Researcher: The target is a SWIM-type domain-containing protein from Thermus: MPLKERLFQTLSKLEKAKALLGKVHPVAGMDGIFVVESEAQPGKRYLVDLEAETCTCPAYAQGKTRPCKHQVAVVLSLWLREKRERAQARTEARAAERPVA

The starting design is a 92-residue minibinder: GGGGDDDDDDEYRFLLRILGLKPDSPYLMAYEVMMEALLEVIEDLVRDASRATLRIIARIIRRAIRFVRAQGMRRLYRRYRRILRVVRRRLS

Predicted starting complex, target first:
Amino acid sequence: MPLKERLFQTLSKLEKAKALLGKVHPVAGMDGIFVVESEAQPGKRYLVDLEAETCTCPAYAQGKTRPCKHQVAVVLSLWLREKRERAQARTEARAAERPVA
Amino acid sequence: GGGGDDDDDDEYRFLLRILGLKPDSPYLMAYEVMMEALLEVIEDLVRDASRATLRIIARIIRRAIRFVRAQGMRRLYRRYRRILRVVRRRLS
């Protein structure tokens, strides 16, 4: 597959994943399991398992797209959460070092 | 302060809303609420799942069973075992 086509497919998948960021929900107690809401079918939800590297959506399950946009959205949401947490920690450390006078 | 607490509270409220549960239920509520929501998603997926999807779901159900068993959630344990039997029969 030509490089241009591969990169366009990756960029398209990332754009779709960005639209899903508010629809990714971790399952407490089930490390690496996430519920992802479908955009195409309101009310439909899929499960992403990061440990097994799977998704229950048709595109993944049928082998059409791997990784699927839901898997990308989960990873992207974790990456963004890590960046937010590091930024907050930096802000708190700077506040603790601020002169009082 | 406790950084990141607002994000956890939003996800918790979302799950309560889906399940129609009150936020002030005191006992094991965070985990039990989430495992109820997960089971609802699993049941929905199983209704029209392909065999490939059912194999993926079965792995997740087995993990959920270990968790609810360890937490002492007897009603959910029975419900997860029941849906696992359904999935296994369709895969047999």
């Amino acid at each position: 597959m030509p490089l241009k086509e591969r990169l366009f497919q990756t960029l398209s998948k990332l754009e779709k994943a960005k639209a899903l960021l508010g629809k990714v929900h971790p399952v407490a107690g089930m490390d690496g399991i996430f519920v992802v809401e479908s955009e195409a079918q309101p009310g439909k939800r899929y499960l992403v398992d990061l440990e097994a590297e799977t998704c229950t959506c048709p595109a993944y399950a049928q082998g059409k797209t791997r990784p699927c946009k839901h898997q990308v959205a989960v990873v992207l949401s974790l990456w963004l959460r890590e960046k937010r947490e590091r930024a907050q920690a930096r802000t708190e450390a700077r506040a603790a070092e601020r002169p009082v006078a | 302060g406790g950084g990141g607490d607002d994000d956890d509270d939003d996800e918790y409220r979302f799950l309560l809303r889906i399940l129609g549960l009150k936020p002030d239920s005191p006992y094991l509520m965070a985990y039990e609420v989430m495992m109820e929501a997960l089971l609802e998603v699993i049941e929905d997926l199983v209704r029209d799942a392909s065999r490939a999807t059912l194999r993926i779901i079965a792995r997740i159900i087995r993990r959920a069973i270990r968790f609810v068993r360890a937490q002492g959630m007897r009603r959910l344990y029975r419900r997860y075992r029941r849906i696992l039997r359904v999935v296994r029969r369709r895969l047999s």

Where does it sit?

Modeller: Its second and third helices cover the target's strands around Leu47 and the loop bearing Met30, with salt bridges to target Lys44, Asp49 and Glu51. None of these binders has been made or assayed, so structures and outcomes alike are predictions.

Researcher: With that design as the baseline, what does Leu38Trp in the binder's second helix do?

Modeller: Predicted binding is greatly reduced. Leucine rests against target Met30 and Leu47, whereas the tryptophan variant has no reliable placement. The large ring probably does not fit.

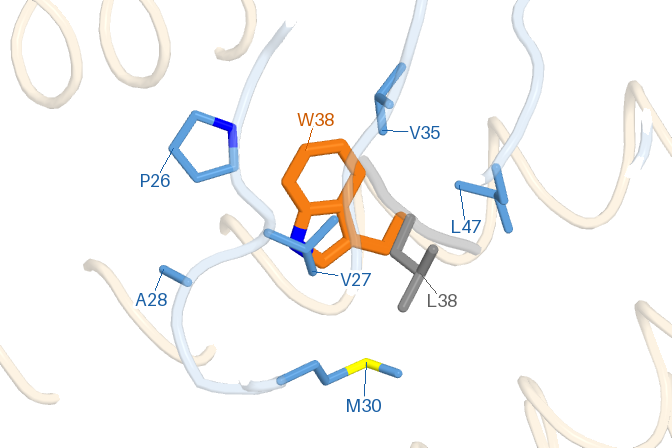
Leu38Trp near target Met30 and Leu47, with the old side chain gray, the new one orange and target residues blue. Only one of the repeated predictions is pictured each time, with dashes for its possible hydrogen bonds; some don't hold up in repeat predictions, and the text doesn't count them.

Researcher: And Arg59Glu, in the third helix?

Modeller: It is predicted to weaken binding. Arginine forms a salt bridge with target Asp49 and touches target Ala52. Glutamate keeps neither contact and may be repelled by the aspartate. Binder Arg63 also loses target Met30.

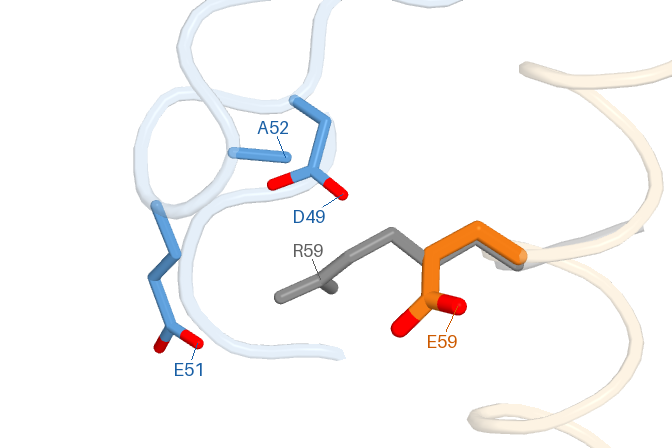
Arg59Glu beside target Asp49, Glu51 and Ala52.

Researcher: What about Phe14Arg, in the first helix?

Modeller: Predicted binding is essentially unchanged. Neither side chain makes lasting contact with the target, which may explain the tolerance.

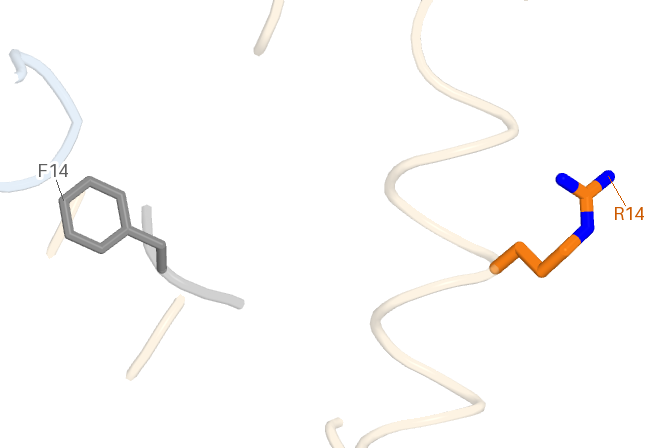
Phe14Arg, with the old binder overlaid on the new pose and no target residue close enough to draw.

Researcher: How does Ala37Phe in the second helix fare?

Modeller: Predicted binding is improved, and this variant becomes the baseline. Alanine has no stable contact, while phenylalanine reaches target Val35 and Arg45. The added packing seems to outweigh binder Ile56 losing target Cys55.

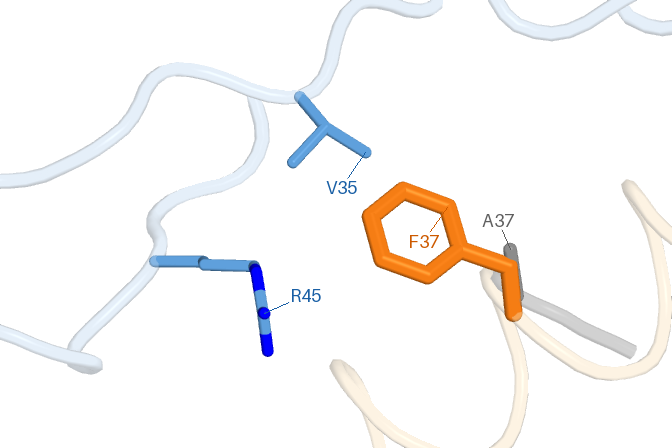
Ala37Phe beside target Val35 and Arg45.

Researcher: And Phe37Glu at the same position?

Modeller: That is predicted to be deleterious. The ring's contacts with target Val35 and Arg45 disappear, and glutamate forms no lasting salt bridge with that arginine. A nearby opposite charge does not guarantee pairing.

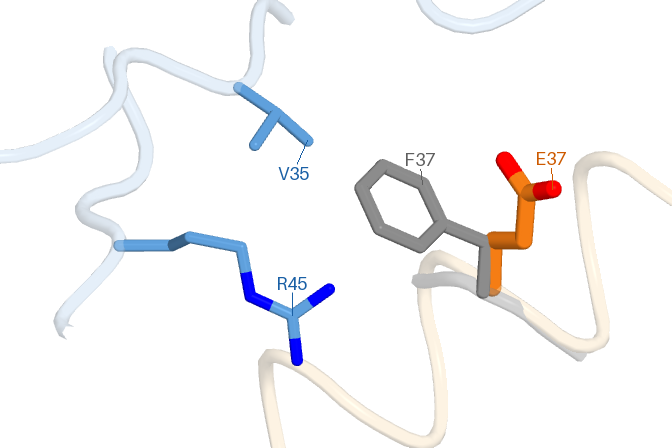
Phe37Glu with target Val35 and Arg45.

Researcher: What follows from Leu45Arg, further along that helix?

Modeller: Predicted binding is sharply reduced. Leucine nestles against target Tyr46, Leu47 and Thr56; with arginine, the binder cannot be placed with confidence. Burying a charge there is probably costly.

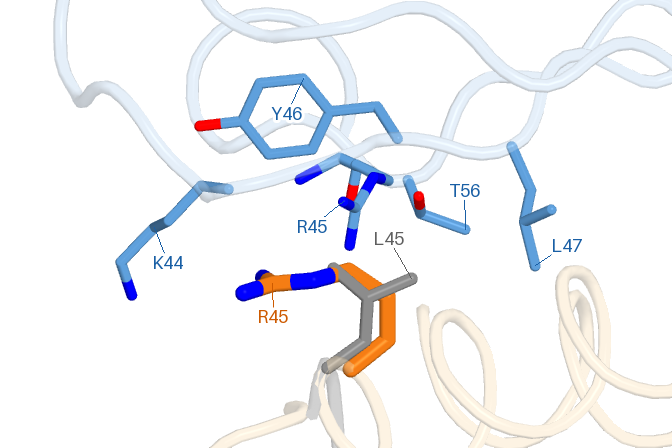
Leu45Arg near target Tyr46, Leu47 and Thr56.

Researcher: Suppose Gly1His at the amino terminus comes with Arg59Asn?

Modeller: The variant is inferior by the score. Arginine lies against target Ala52 in this baseline, while the shorter asparagine only grazes target Asp49, and the binder shifts. Position 1 engages nothing either way, but the two effects cannot be separated.

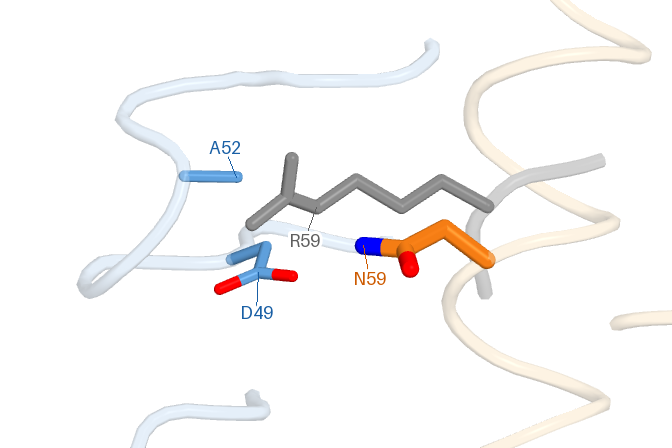
Arg59Asn beside target Asp49 and Ala52.

Researcher: What about Asp24Pro with Tyr31Glu, in the loop between the first two helices?

Modeller: Together they are predicted to strengthen binding, and both enter the baseline. Proline brushes target Arg84, where aspartate had no partner; glutamate only skims target Ala28 and Gly29, which tyrosine covered. The binder repositions, and its Tyr12 meets target Arg84. That rearrangement may be the benefit, though neither substitution can take sole credit.

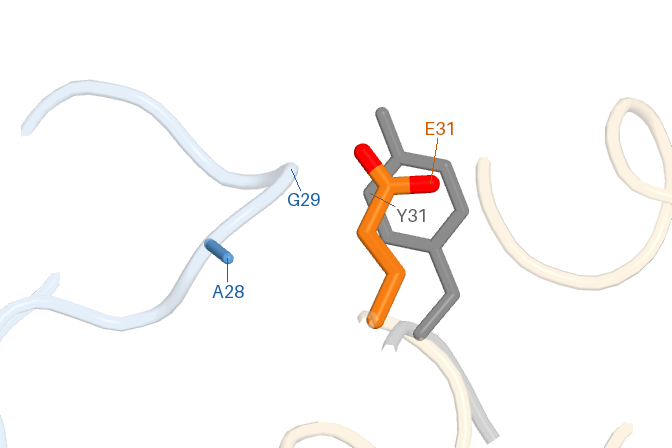
Tyr31Glu beside target Ala28 and Gly29.

Researcher: And Gly1Asp with Arg63Tyr, the latter in the third helix?

Modeller: Predicted binding is reduced. Tyrosine retains contact with target Ile33 and a hydrogen bond to the backbone of target Asp31, and adds target Met30, while binder Leu38 gains target Val27. However, arginine's salt bridges to target Asp49 and Glu51 vanish. That is the likely cost, although the contact-free substitution at position 1 may contribute.

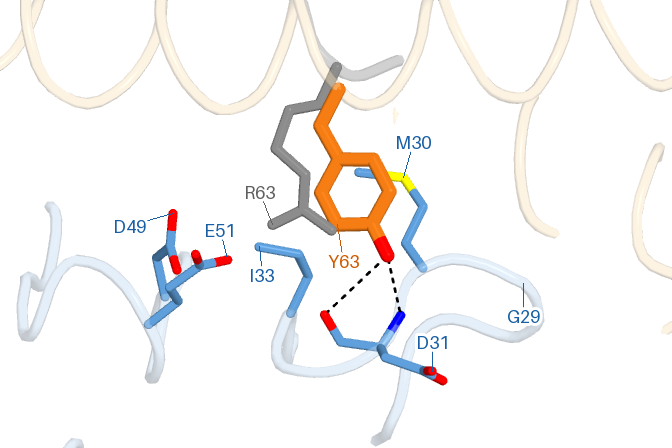
Arg63Tyr among target Met30, Asp31, Ile33, Asp49 and Glu51.

Researcher: How about Asp6Asn in the first helix, plus Phe37Met?

Modeller: The pair is predicted to be neutral. Asparagine gives up a salt bridge to target Arg94 and scarcely reaches target Arg90. Methionine keeps target Val35 but not Arg45, and binder Ile56 loses target Thr56. Another hydrophobic side chain may suffice at position 37.

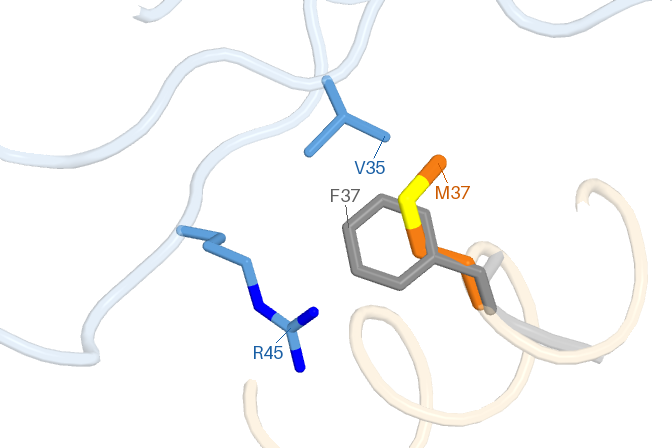
Phe37Met beside target Val35 and Arg45.

Researcher: What does Thr53Asn do in the third helix?

Modeller: It is predicted to weaken binding. Both residues touch target Thr56, and asparagine adds a hydrogen bond to its backbone. Binder Leu38 gains target Val27, but binder Ile56 loses target Tyr60. The new bond may not repay the disturbed packing.

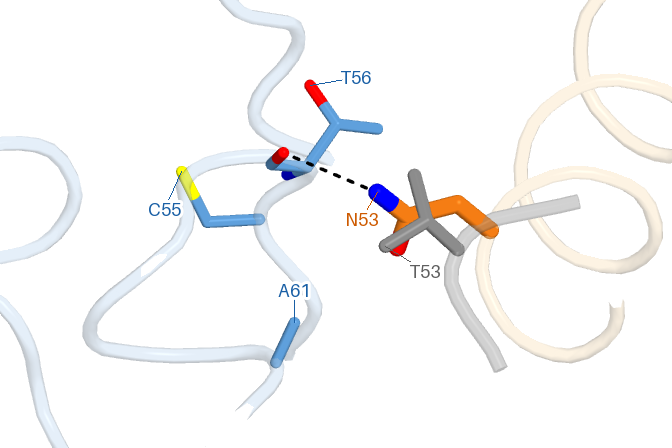
Thr53Asn near target Cys55, Thr56 and Ala61.

Researcher: And next to it, Ala52Gln?

Modeller: Predicted binding stays about level. Alanine has no persistent partner in this baseline; glutamine hydrogen-bonds to target Arg66, and binder Asp8 meets target Ala87. Competition with water may leave that bond worth little.

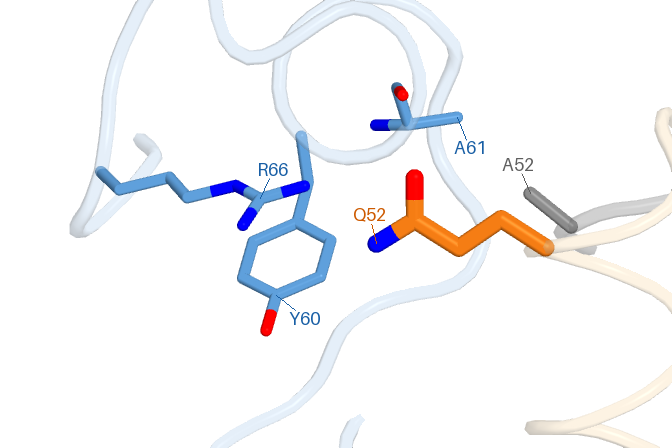
Ala52Gln near target Tyr60, Ala61 and Arg66.

Researcher: What about Tyr27Lys in the binder's loop?

Modeller: It is neutral by the score, consistent with neither residue holding a target contact.

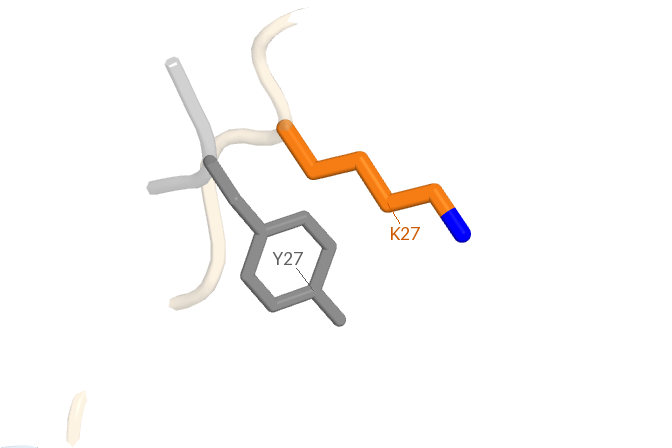
Tyr27Lys, with no target residue near enough to draw.

Researcher: And Pro26Met beside it?

Modeller: Predicted binding is effectively unchanged. Unlike proline, methionine leans on target Arg84, and binder Asp5 gains a backbone hydrogen bond with target Arg90. The contacts do not explain why no benefit follows.

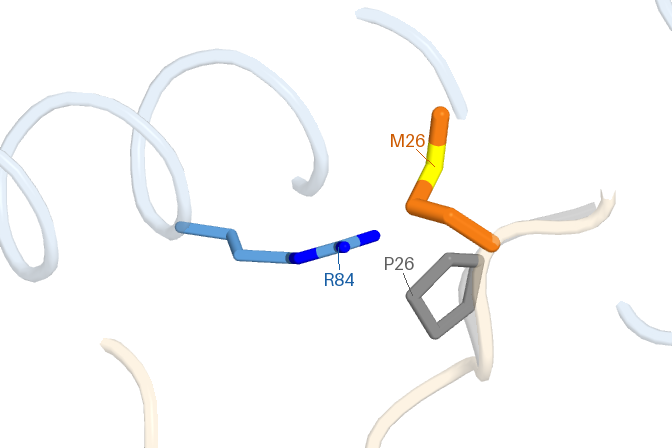
Pro26Met beside target Arg84.

Researcher: What happens with Leu21Ser in the loop and Val41Ile in the second helix?

Modeller: The combination is predicted to be neutral. Serine drops leucine's contacts with target Lys18 and Leu21, while isoleucine keeps valine's with target Val35, Arg45 and Leu47. Gains at binder Lys22 and Pro23 may offset losses at binder Phe37, Ile56 and Ile60.

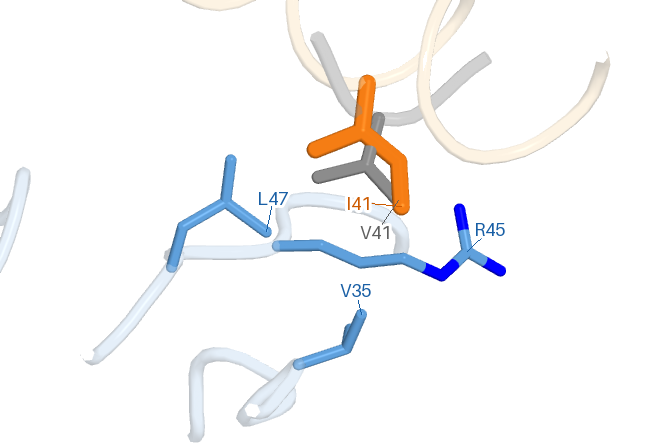
Val41Ile with target Val35, Arg45 and Leu47.

Researcher: How does Met34Leu fare, just before the second helix?

Modeller: It is inferior by the score. Both side chains lie against target Val27 and Ala28, so the local contacts offer no explanation. The binder's loop gains contacts with target His25 and Pro26, but binder Phe37 loses target Val35 and binder Ile60 loses target Ile33.

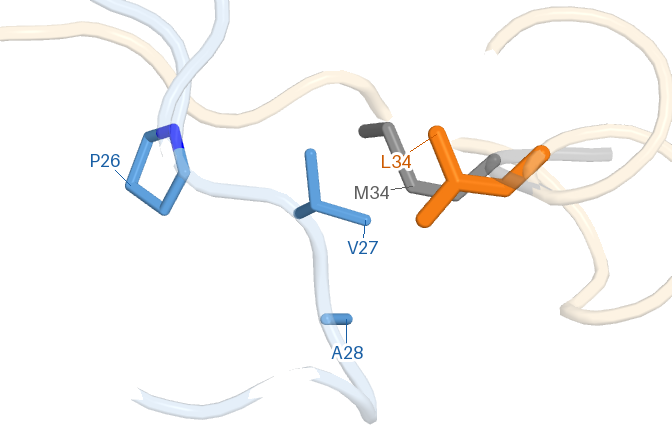
Met34Leu beside target Pro26, Val27 and Ala28.

Researcher: And Ile56Asn, in the third helix?

Modeller: It is predicted to be deleterious. Isoleucine spans target Thr54, Thr56 and Tyr60, while asparagine keeps only the first. Despite some new contacts elsewhere, binder Arg59 loses target Ala52 and binder Arg63 loses both salt bridges. Hydrophobic packing here probably helps seat the helix.

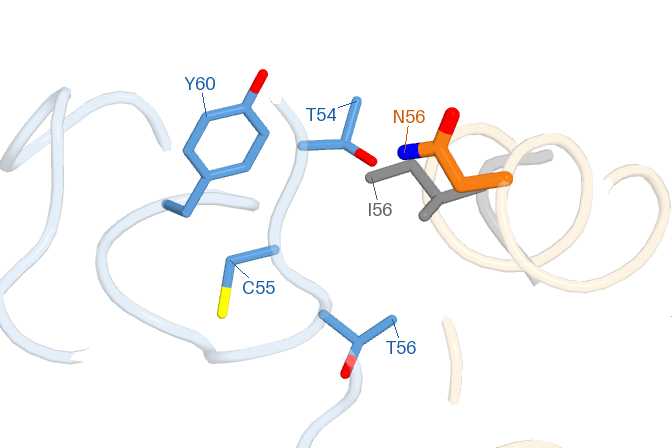
Ile56Asn among target Thr54, Cys55, Thr56 and Tyr60.

Researcher: What does Met34Ser do?

Modeller: Predicted binding is improved, making this the baseline. Serine only brushes target Val27, where methionine covered both it and target Ala28, and binder Phe37 loses target Val35. However, binder Asp8 gains a salt bridge to target Lys83 and contact with target Arg86, while binder Leu15 meets target Leu80. A small polar residue may let the first helix settle in a way that methionine and leucine do not.

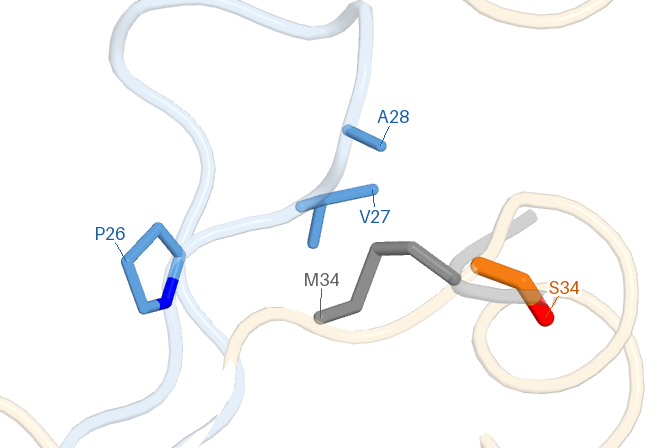
Met34Ser beside target Pro26, Val27 and Ala28.

Researcher: And Ala30Gly with Glu32Val, in the same loop?

Modeller: Predicted binding is about the same, so the baseline stands. Glycine loses alanine's packing against target Lys23 and His25 but preserves the backbone hydrogen bond with target Val24. Valine keeps target Pro26 and Ala28 but not Val27. Binder Met29 loses target Phe34, while binder Asp9 gains a possibly compensating salt bridge to target Arg90.

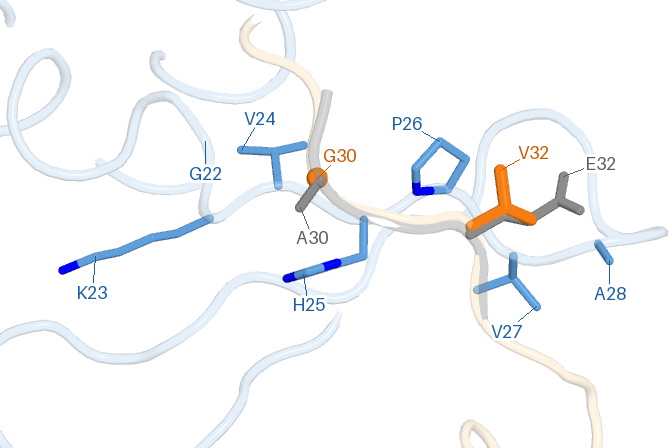
Ala30Gly and Glu32Val along the target stretch from Gly22 to Ala28.

Researcher: Which design is best overall?

Modeller: The one carrying Asp24Pro, Tyr31Glu, Met34Ser and Ala37Phe. It is far superior to the start by the score, and its interface is confidently predicted. Its sequence is: GGGGDDDDDDEYRFLLRILGLKPPSPYLMAEEVSMEFLLEVIEDLVRDASRATLRIIARIIRRAIRFVRAQGMRRLYRRYRRILRVVRRRLS

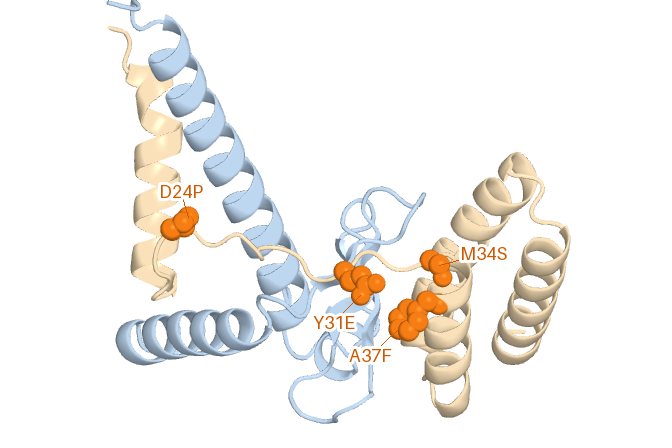
The final complex, with the target pale blue, the binder pale orange and side chains that differ from the start as orange spheres.

Researcher: So what does this target want from a binder?

Modeller: The predictions favor a closely fitted hydrophobic center: binder Leu38 and Leu45 around target Leu47, and binder Ile56 against target Thr56 and Tyr60. Binder position 37 suits phenylalanine, perhaps also methionine, and position 53 prefers threonine to asparagine. Arginines at binder positions 59 and 63 complement the acidic patch at target Asp49 and Glu51.

They also favor serine over methionine or leucine at binder position 34. In that design, binder Ala30 and Val33 pair with the target's backbone, while the first helix offers acidic side chains to target Lys83, Arg86 and Arg90.

On the binder, the predictions argue most strongly against great bulk at 38 and a positive charge at 45, and also against glutamate at 37 or 59 and a polar replacement at 56.